Antibody swaps against an Enterobacterales prophage protein

The binder, an antibody Fv, covers a largely helical surface of a prophage protein from Enterobacterales. A patch of small and nonpolar side chains runs past a lysine into a threonine-rich loop, with aspartates on the helix beyond.

Target sequence: MRKEKCLEDAMNQVLQAQAVLSVWLKTTTTDDGDVPDMIDAVMTILNGAADVIAEHIPTGAGAENE

Starting heavy and light chains: VH: QVQLVQSGGGVVQPGRSLKLSCLASGYISDFSIINWVKQRPGRGLEWIGRILLILDTTHYNQDFKDRFTISRDKSKNTLYLQMNSLRPEDTAVYYCAREFLNSAPDWGQGTLVTVSS VL: DIQMTQSPSTLSASVGDRVTITCKASENVRSYLSWYQQKPGKAPKLLIYGASNLQTGVPSRFSGSGSGTDFTLTISSLQPDDFATYYCGQDYGSLSTFGQGTKVEVK

Computed backbone of the complex, before any changes:
Amino acid sequence: MRKEKCLEDAMNQVLQAQAVLSVWLKTTTTDDGDVPDMIDAVMTILNGAADVIAEHIPTGAGAENE
Amino acid sequence: QVQLVQSGGGVVQPGRSLKLSCLASGYISDFSIINWVKQRPGRGLEWIGRILLILDTTHYNQDFKDRFTISRDKSKNTLYLQMNSLRPEDTAVYYCAREFLNSAPDWGQGTLVTVSS
Amino acid sequence: DIQMTQSPSTLSASVGDRVTITCKASENVRSYLSWYQQKPGKAPKLLIYGASNLQTGVPSRFSGSGSGTDFTLTISSLQPDDFATYYCGQDYGSLSTFGQGTKVEVK
Repeated sequence: MRKEKCLEDAMNQVLQAQAVLSVWLKTTTTDDGDVPDMIDAVMTILNGAADVIAEHIPTGAGAENE
Repeated sequence: QVQLVQSGGGVVQPGRSLKLSCLASGYISDFSIINWVKQRPGRGLEWIGRILLILDTTHYNQDFKDRFTISRDKSKNTLYLQMNSLRPEDTAVYYCAREFLNSAPDWGQGTLVTVSS
Repeated sequence: DIQMTQSPSTLSASVGDRVTITCKASENVRSYLSWYQQKPGKAPKLLIYGASNLQTGVPSRFSGSGSGTDFTLTISSLQPDDFATYYCGQDYGSLSTFGQGTKVEVK
């Protein structure tokens, strides 16, 4: 059974999606037509999203724990 | 944090081969990318190639494609650079570097290779 | 392959100077451009990724700008710790390329 998703899990899923797209982009050449630009477009859409989620997760330095 | 500990360098004669190792201490995500970078004494950085760990595929700078091969042994958590038909201009420090998305890369300490007769 | 050309190759500067280093790509690399700092005997250190994003722990006097083919690294007020060699590197597609480097040295 999967545990309930928390903000940290959601942040990590966004980072994993960005990591997949980053790796995918690194497989492309000029022979792939518009694919590199499509990948870049999705990376642009995702830019900053994980950072915003992270701002809402308490940290030891900036938040009360528990 | 991943530490990359490099080994396998040394002095070799032209025409010989050498295999450099890059041992990762700690967890490496399958979405990590391992690059190899050459730097001749007093010169700039030169990208050799990379291995995309999730796909287990490699890409190379054309200047090195015919003589250098990047590989890994997942069971030993070790990356390799196989260098064949070495030339005096291959005398350099060789770095392995792990990148994951936009995080600061983890660099190995560098391995000196000296090719001289 | 995409070629990266840095200017200048060497730059003499004093503490407090505003330093500007440029990097030109032979093809459009969108914003897949990073800036690195390297000191003798050390591995490179990432300063800027994605053309303009400051890496964690890097002082705010460093900034990057540009997109496409023309990119700039700026140090707003040079500090003693900033005398080093700087590289741009592009990472658009299957191949990566470094610029030839810019050495920033004491005037």

All structures here are models, and every gain, loss or tie in binding is computed rather than measured. Residues are numbered sequentially along each chain, not by an antibody scheme. Each mutant is built on and compared with the incumbent, the best design so far, which is initially the starting Fv.

1. Heavy-chain I33E and I54Y leave predicted binding about unchanged. In CDR-H1, E33 keeps the isoleucine's contact with target K26 and adds a salt bridge to it. However, heavy-chain E99 loses its own bridge to that lysine and heavy-chain R50 loses contact, so one charge pair may simply replace another. In CDR-H2, I54 only grazes target V23, and Y54 finds no lasting partner. Neither swap is kept.

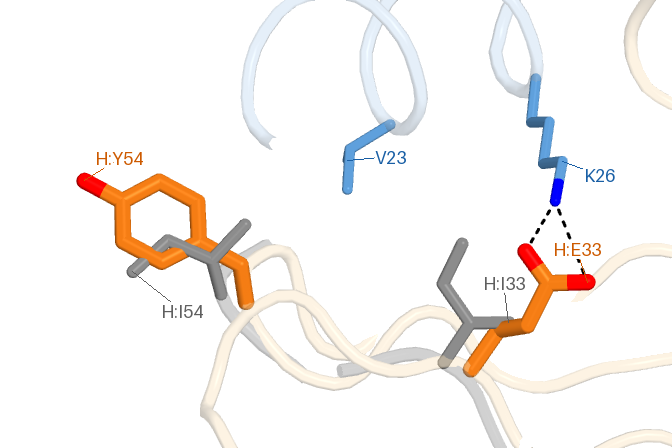
Heavy-chain I33E and I54Y near target V23 and K26, with old side chains in gray, new ones in orange and target residues in blue. Throughout, dashed lines are the polar contacts of just the one model drawn; some don't hold up in repeat predictions, and the text doesn't count them.

2. Heavy-chain E99A with light-chain R30L and G93V is expected to hurt badly. The mutant cannot be placed reliably on the target, so only the old contacts offer clues. Heavy-chain E99 pairs with target K26 and light-chain R30 with target D37, and nonpolar replacements can make neither salt bridge. Valine also adds bulk where G93 skims target L25, K26 and T28. Lost charge pairing is a plausible cause, but no swap is isolated.

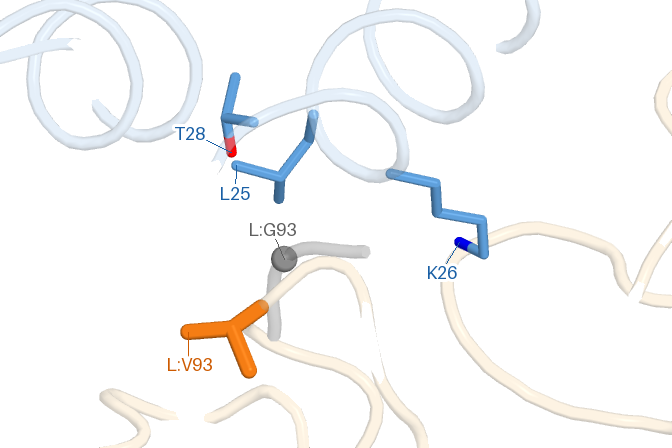
Light-chain G93V beside target L25, K26 and T28, with the mutant laid onto the earlier design's pose.

3. With heavy-chain L55I and F100L plus light-chain Y32R, predicted binding is reduced, and the modelled placement is uncertain. In the incumbent, heavy-chain L55 touches target V23 and heavy-chain F100 covers target A19. Light-chain Y32, in CDR-L1, rests against target L25 and D40 and hydrogen-bonds to the latter. Arginine could complement that aspartate but lacks the ring, and the heavy-chain swaps also reshape nonpolar contacts. Any of these could contribute.

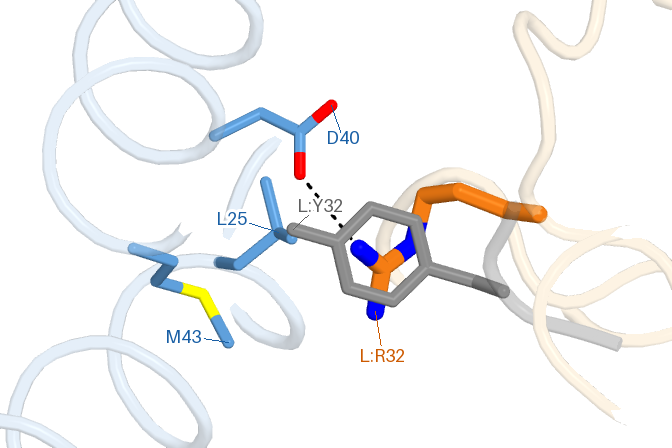
Light-chain Y32R with target L25, D40 and M43.

4. Heavy-chain F31L is expected to help. This CDR-H1 position lies against target A19 and V20 with either side chain, while heavy-chain L55 loses its contact with target V23. Leucine may fit these small nonpolar residues more comfortably than a rigid ring, though the contacts alone do not explain the gain. This mutant becomes the incumbent.

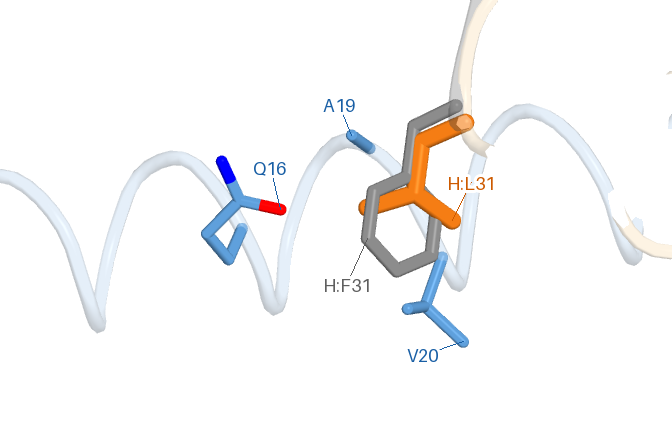
Heavy-chain F31L with target Q16, A19 and V20.

5. Combining heavy-chain L31E and I33L with light-chain R30Y sharply reduces predicted binding. No dependable model of the complex emerges. Glutamate would put a charge against nonpolar target A19 and V20, and leucine changes the branching where I33 meets target V23 and K26. Tyrosine cannot reproduce the salt bridge from R30 to target D37. The first and last look chemically costly, but their shares are unknown.

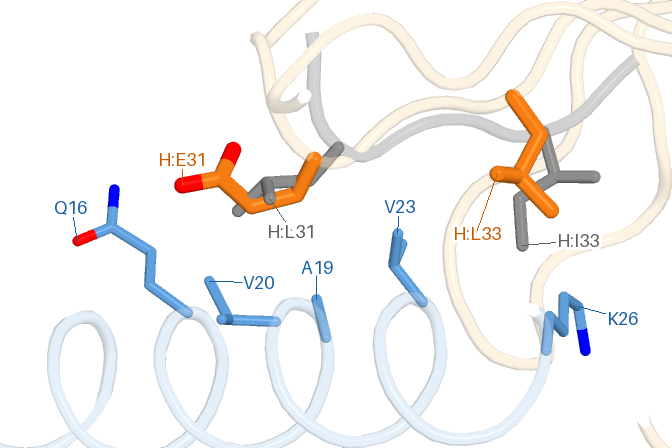
Heavy-chain L31E and I33L with target Q16, A19, V20, V23 and K26.

6. Light-chain Y32L, D91Y and S94T together are expected to hurt greatly, and the mutant's position on the target is unresolved. Leucine lacks the hydroxyl that Y32 offers target D40, and tyrosine removes the charge that pairs D91 with target K26. S94 bonds to target T28 backbone to backbone, which threonine could in principle preserve. The lost polar side chains are therefore the likelier suspects.

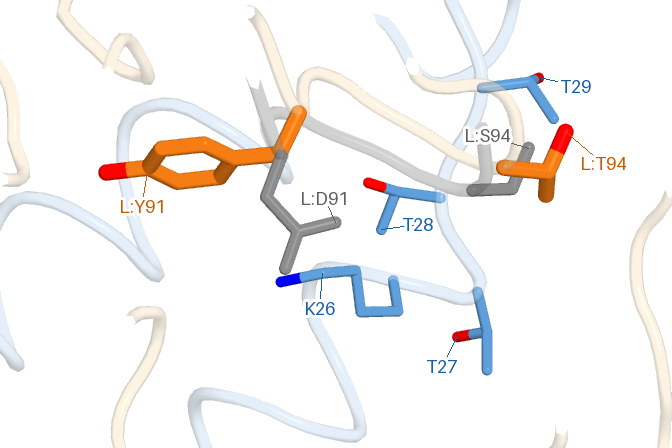
Light-chain S94T and D91Y with target K26, T27, T28 and T29.

7. For heavy-chain L101Q with light-chain Y92M, predicted binding is much reduced. In CDR-H3, L101 spans target L15, Q18 and A19, whereas Q101 retains only A19, and neighbouring F100 loses its contact with that alanine. In CDR-L3, M92 touches target P36 but gives up the tyrosine's contact with target L25 and its hydrogen bond to D37. Thinner packing from both chains probably accounts for the drop.

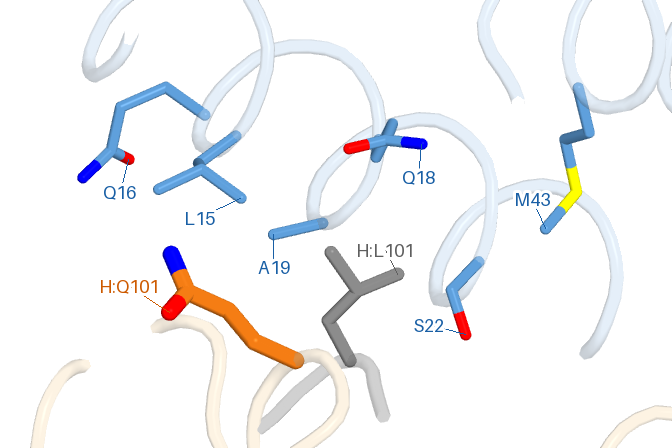
Heavy-chain L101Q with target L15, Q16, Q18, A19, S22 and M43.

8. Heavy-chain L101F alone leaves predicted binding essentially level. The ring keeps target Q18 and A19 and reaches S22 and M43, while heavy-chain N102 takes over the contact with target L15. The site evidently has room for a larger hydrophobic group, but broader contact brings no clear benefit here. The incumbent stays.

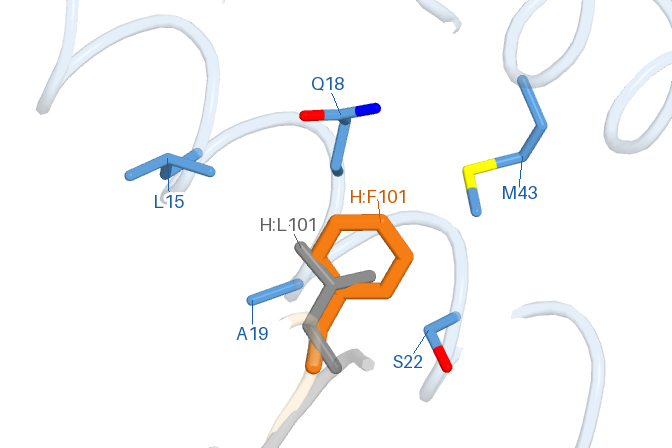
Heavy-chain L101F with target L15, Q18, A19, S22 and M43.

9. Light-chain S94N is expected neither to help nor to hurt. Asparagine adds a contact with target T27 and preserves the backbone hydrogen bond to T28. That bond needs no particular side chain, which may explain the tolerance. The swap is set aside.

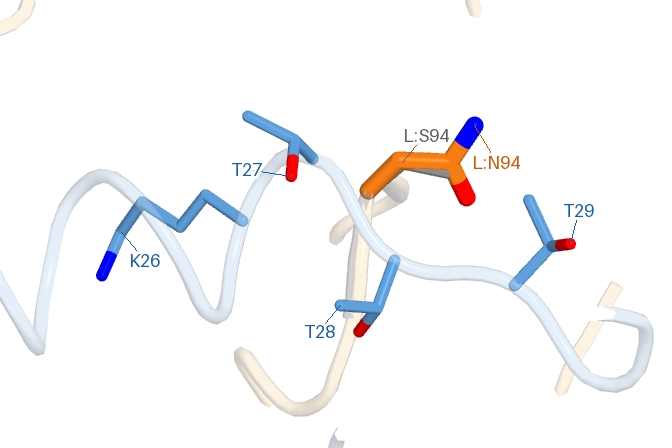
Light-chain S94N with target K26, T27, T28 and T29.

10. When heavy-chain L101F is paired with light-chain Y92W, predicted binding is improved. F101 makes the same contacts as in mutant 8. W92 gives up the hydrogen bond to target D37, but its larger ring system lies across target L25, P36, D37 and D40. Since L101F alone is neutral, the gain seems to come from tryptophan's broader packing, by itself or in concert with F101. Both swaps enter the incumbent.

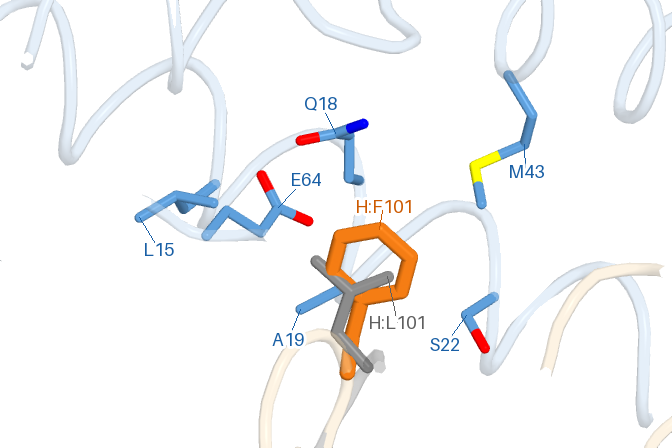
Heavy-chain L101F with target L15, Q18, A19, S22, M43 and E64.

11. Heavy-chain L31S and N102W with light-chain Y32K are expected to hurt severely. S31 only brushes target A19 and V23, leaving the leucine's snug contact with A19 and V20 unreplaced. W102 keeps target L15 and adds Q16, while heavy-chain F101 loses target M43. K32 still touches target L25 and forms a salt bridge with D40. The new contacts apparently fail to offset lost packing, though the swaps cannot be separated.

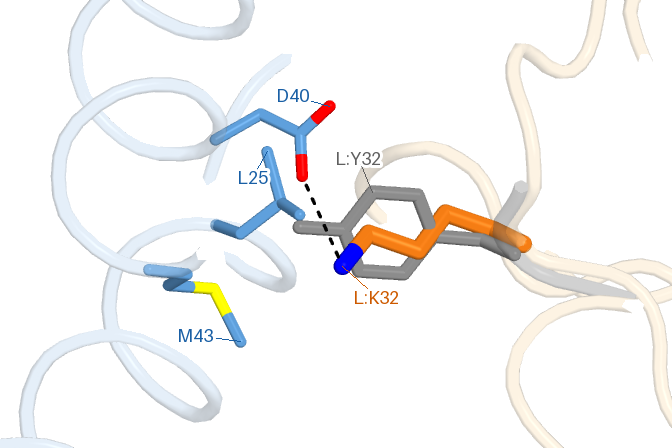
Light-chain Y32K with target L25, D40 and M43.

12. After light-chain S94D, predicted binding is about the same. Aspartate loses the serine's additional hydrogen bond to the backbone of target T28 and picks up contact with T29. The backbone-to-backbone bond survives, as it does with asparagine, again suggesting that this side chain is secondary. The incumbent keeps serine.

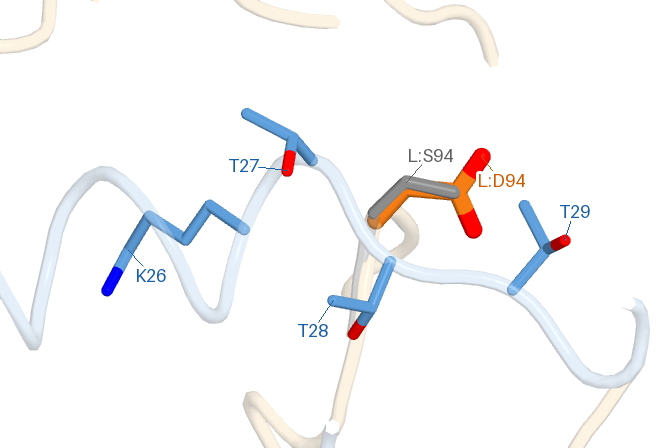
Light-chain S94D with target K26, T27, T28 and T29.

13. Light-chain Y49F makes no appreciable difference to predicted binding. Neither residue at this framework position touches the target consistently, so the removed hydroxyl presumably has little to offer the interface. The swap is not carried forward.

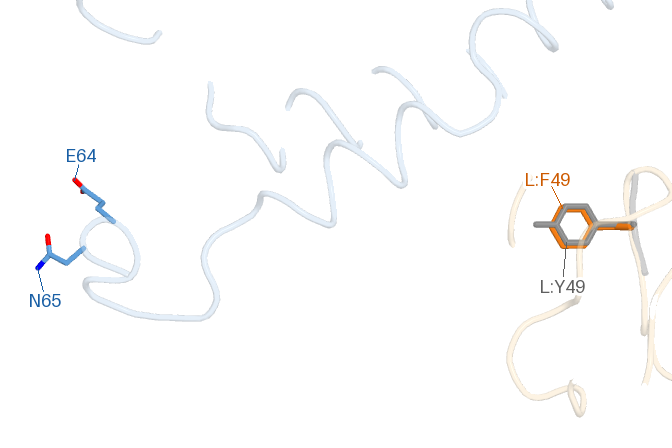
Light-chain Y49F with target E64 and N65.

14. Heavy-chain P105Q with light-chain T56Y and G93R is expected to help. Positions 105 and 56 have no stable target contact before or after. Where glycine hardly meets the target, R93 extends along target T28, T29, T30 and P36. Heavy-chain L55 regains target V23, F100 reaches L15, and F101 makes a backbone hydrogen bond with S22. Meanwhile heavy-chain N102 leaves target L15, and light-chain D91 loses its salt bridge to K26. Arginine's reach along the loop is the most visible explanation, but indirect effects of the other swaps remain possible. All three join the incumbent.

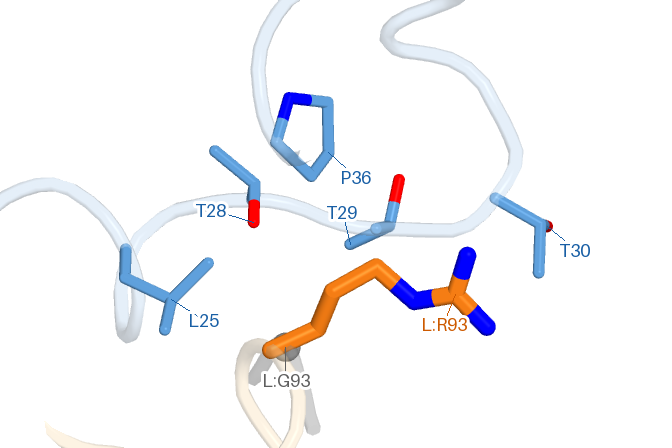
Light-chain G93R with target L25, T28, T29, T30 and P36.

15. With heavy-chain L31S and F101L plus light-chain R93G, predicted binding is greatly reduced. S31 makes only glancing contact with target Q16, A19 and V23. L101 holds target Q18 and A19 but loses L15, M43 and the bond to S22, and G93 no longer lines the threonine loop. Heavy-chain L55 also leaves target V23. New hydrogen bonds from heavy-chain N102 to target S22 and K26 do not appear to compensate for the combined loss of packing.

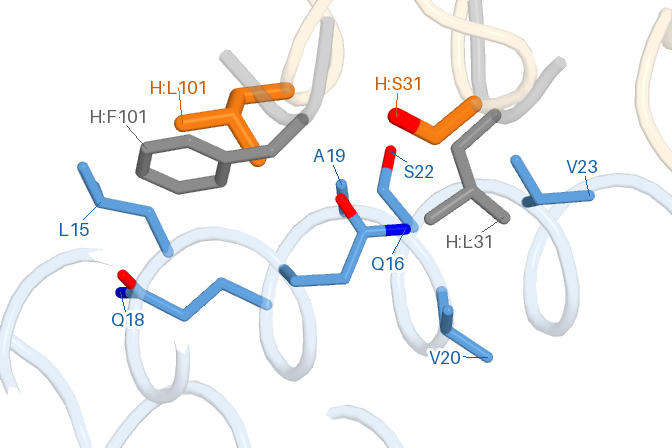
Heavy-chain F101L and L31S with target L15, Q16, Q18, A19, V20, S22 and V23.

The best design overall is mutant 14, carrying heavy-chain F31L, L101F and P105Q and light-chain T56Y, Y92W and G93R. Its interface is modelled with confidence, and its predicted binding is much improved over the start.

Final heavy and light chains: VH: QVQLVQSGGGVVQPGRSLKLSCLASGYISDLSIINWVKQRPGRGLEWIGRILLILDTTHYNQDFKDRFTISRDKSKNTLYLQMNSLRPEDTAVYYCAREFFNSAQDWGQGTLVTVSS VL: DIQMTQSPSTLSASVGDRVTITCKASENVRSYLSWYQQKPGKAPKLLIYGASNLQYGVPSRFSGSGSGTDFTLTISSLQPDDFATYYCGQDWRSLSTFGQGTKVEVK

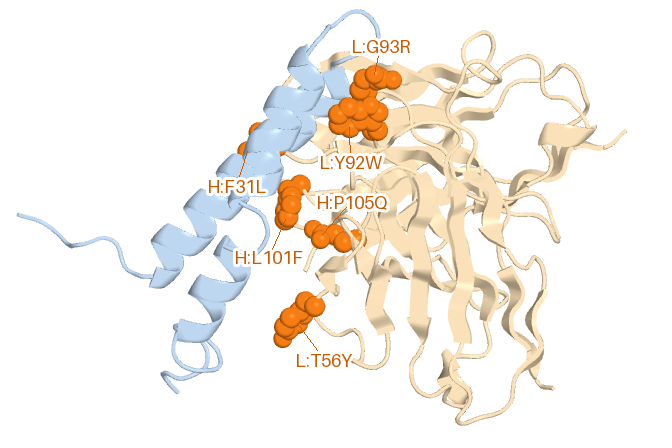
The whole final complex, with the target in pale blue, the binder in pale orange and side chains that differ from the start as orange spheres.

The predictions favor hydrophobic heavy-chain residues over target L15, A19, V20 and V23. Leucine is preferred to phenylalanine at 31, and either serves at 101, alongside F100 and L55. The favored designs also keep heavy-chain E99 opposite target K26 and light-chain R30 opposite target D37.

Elsewhere on the light chain, they favor Y32 against target L25 and D40, a broad aromatic at 92 over target L25 and P36, and, more tentatively, a long arginine at 93 along the threonine loop. Light-chain 94 binds through its backbone and accepts serine, asparagine or aspartate.

The models argue against polar residues at heavy-chain 31 or 101, replacing light-chain Y32, and stripping the charge pairs, although each warning comes from combined swaps. An added salt bridge or hydrogen bond is not expected to make up reliably for lost packing.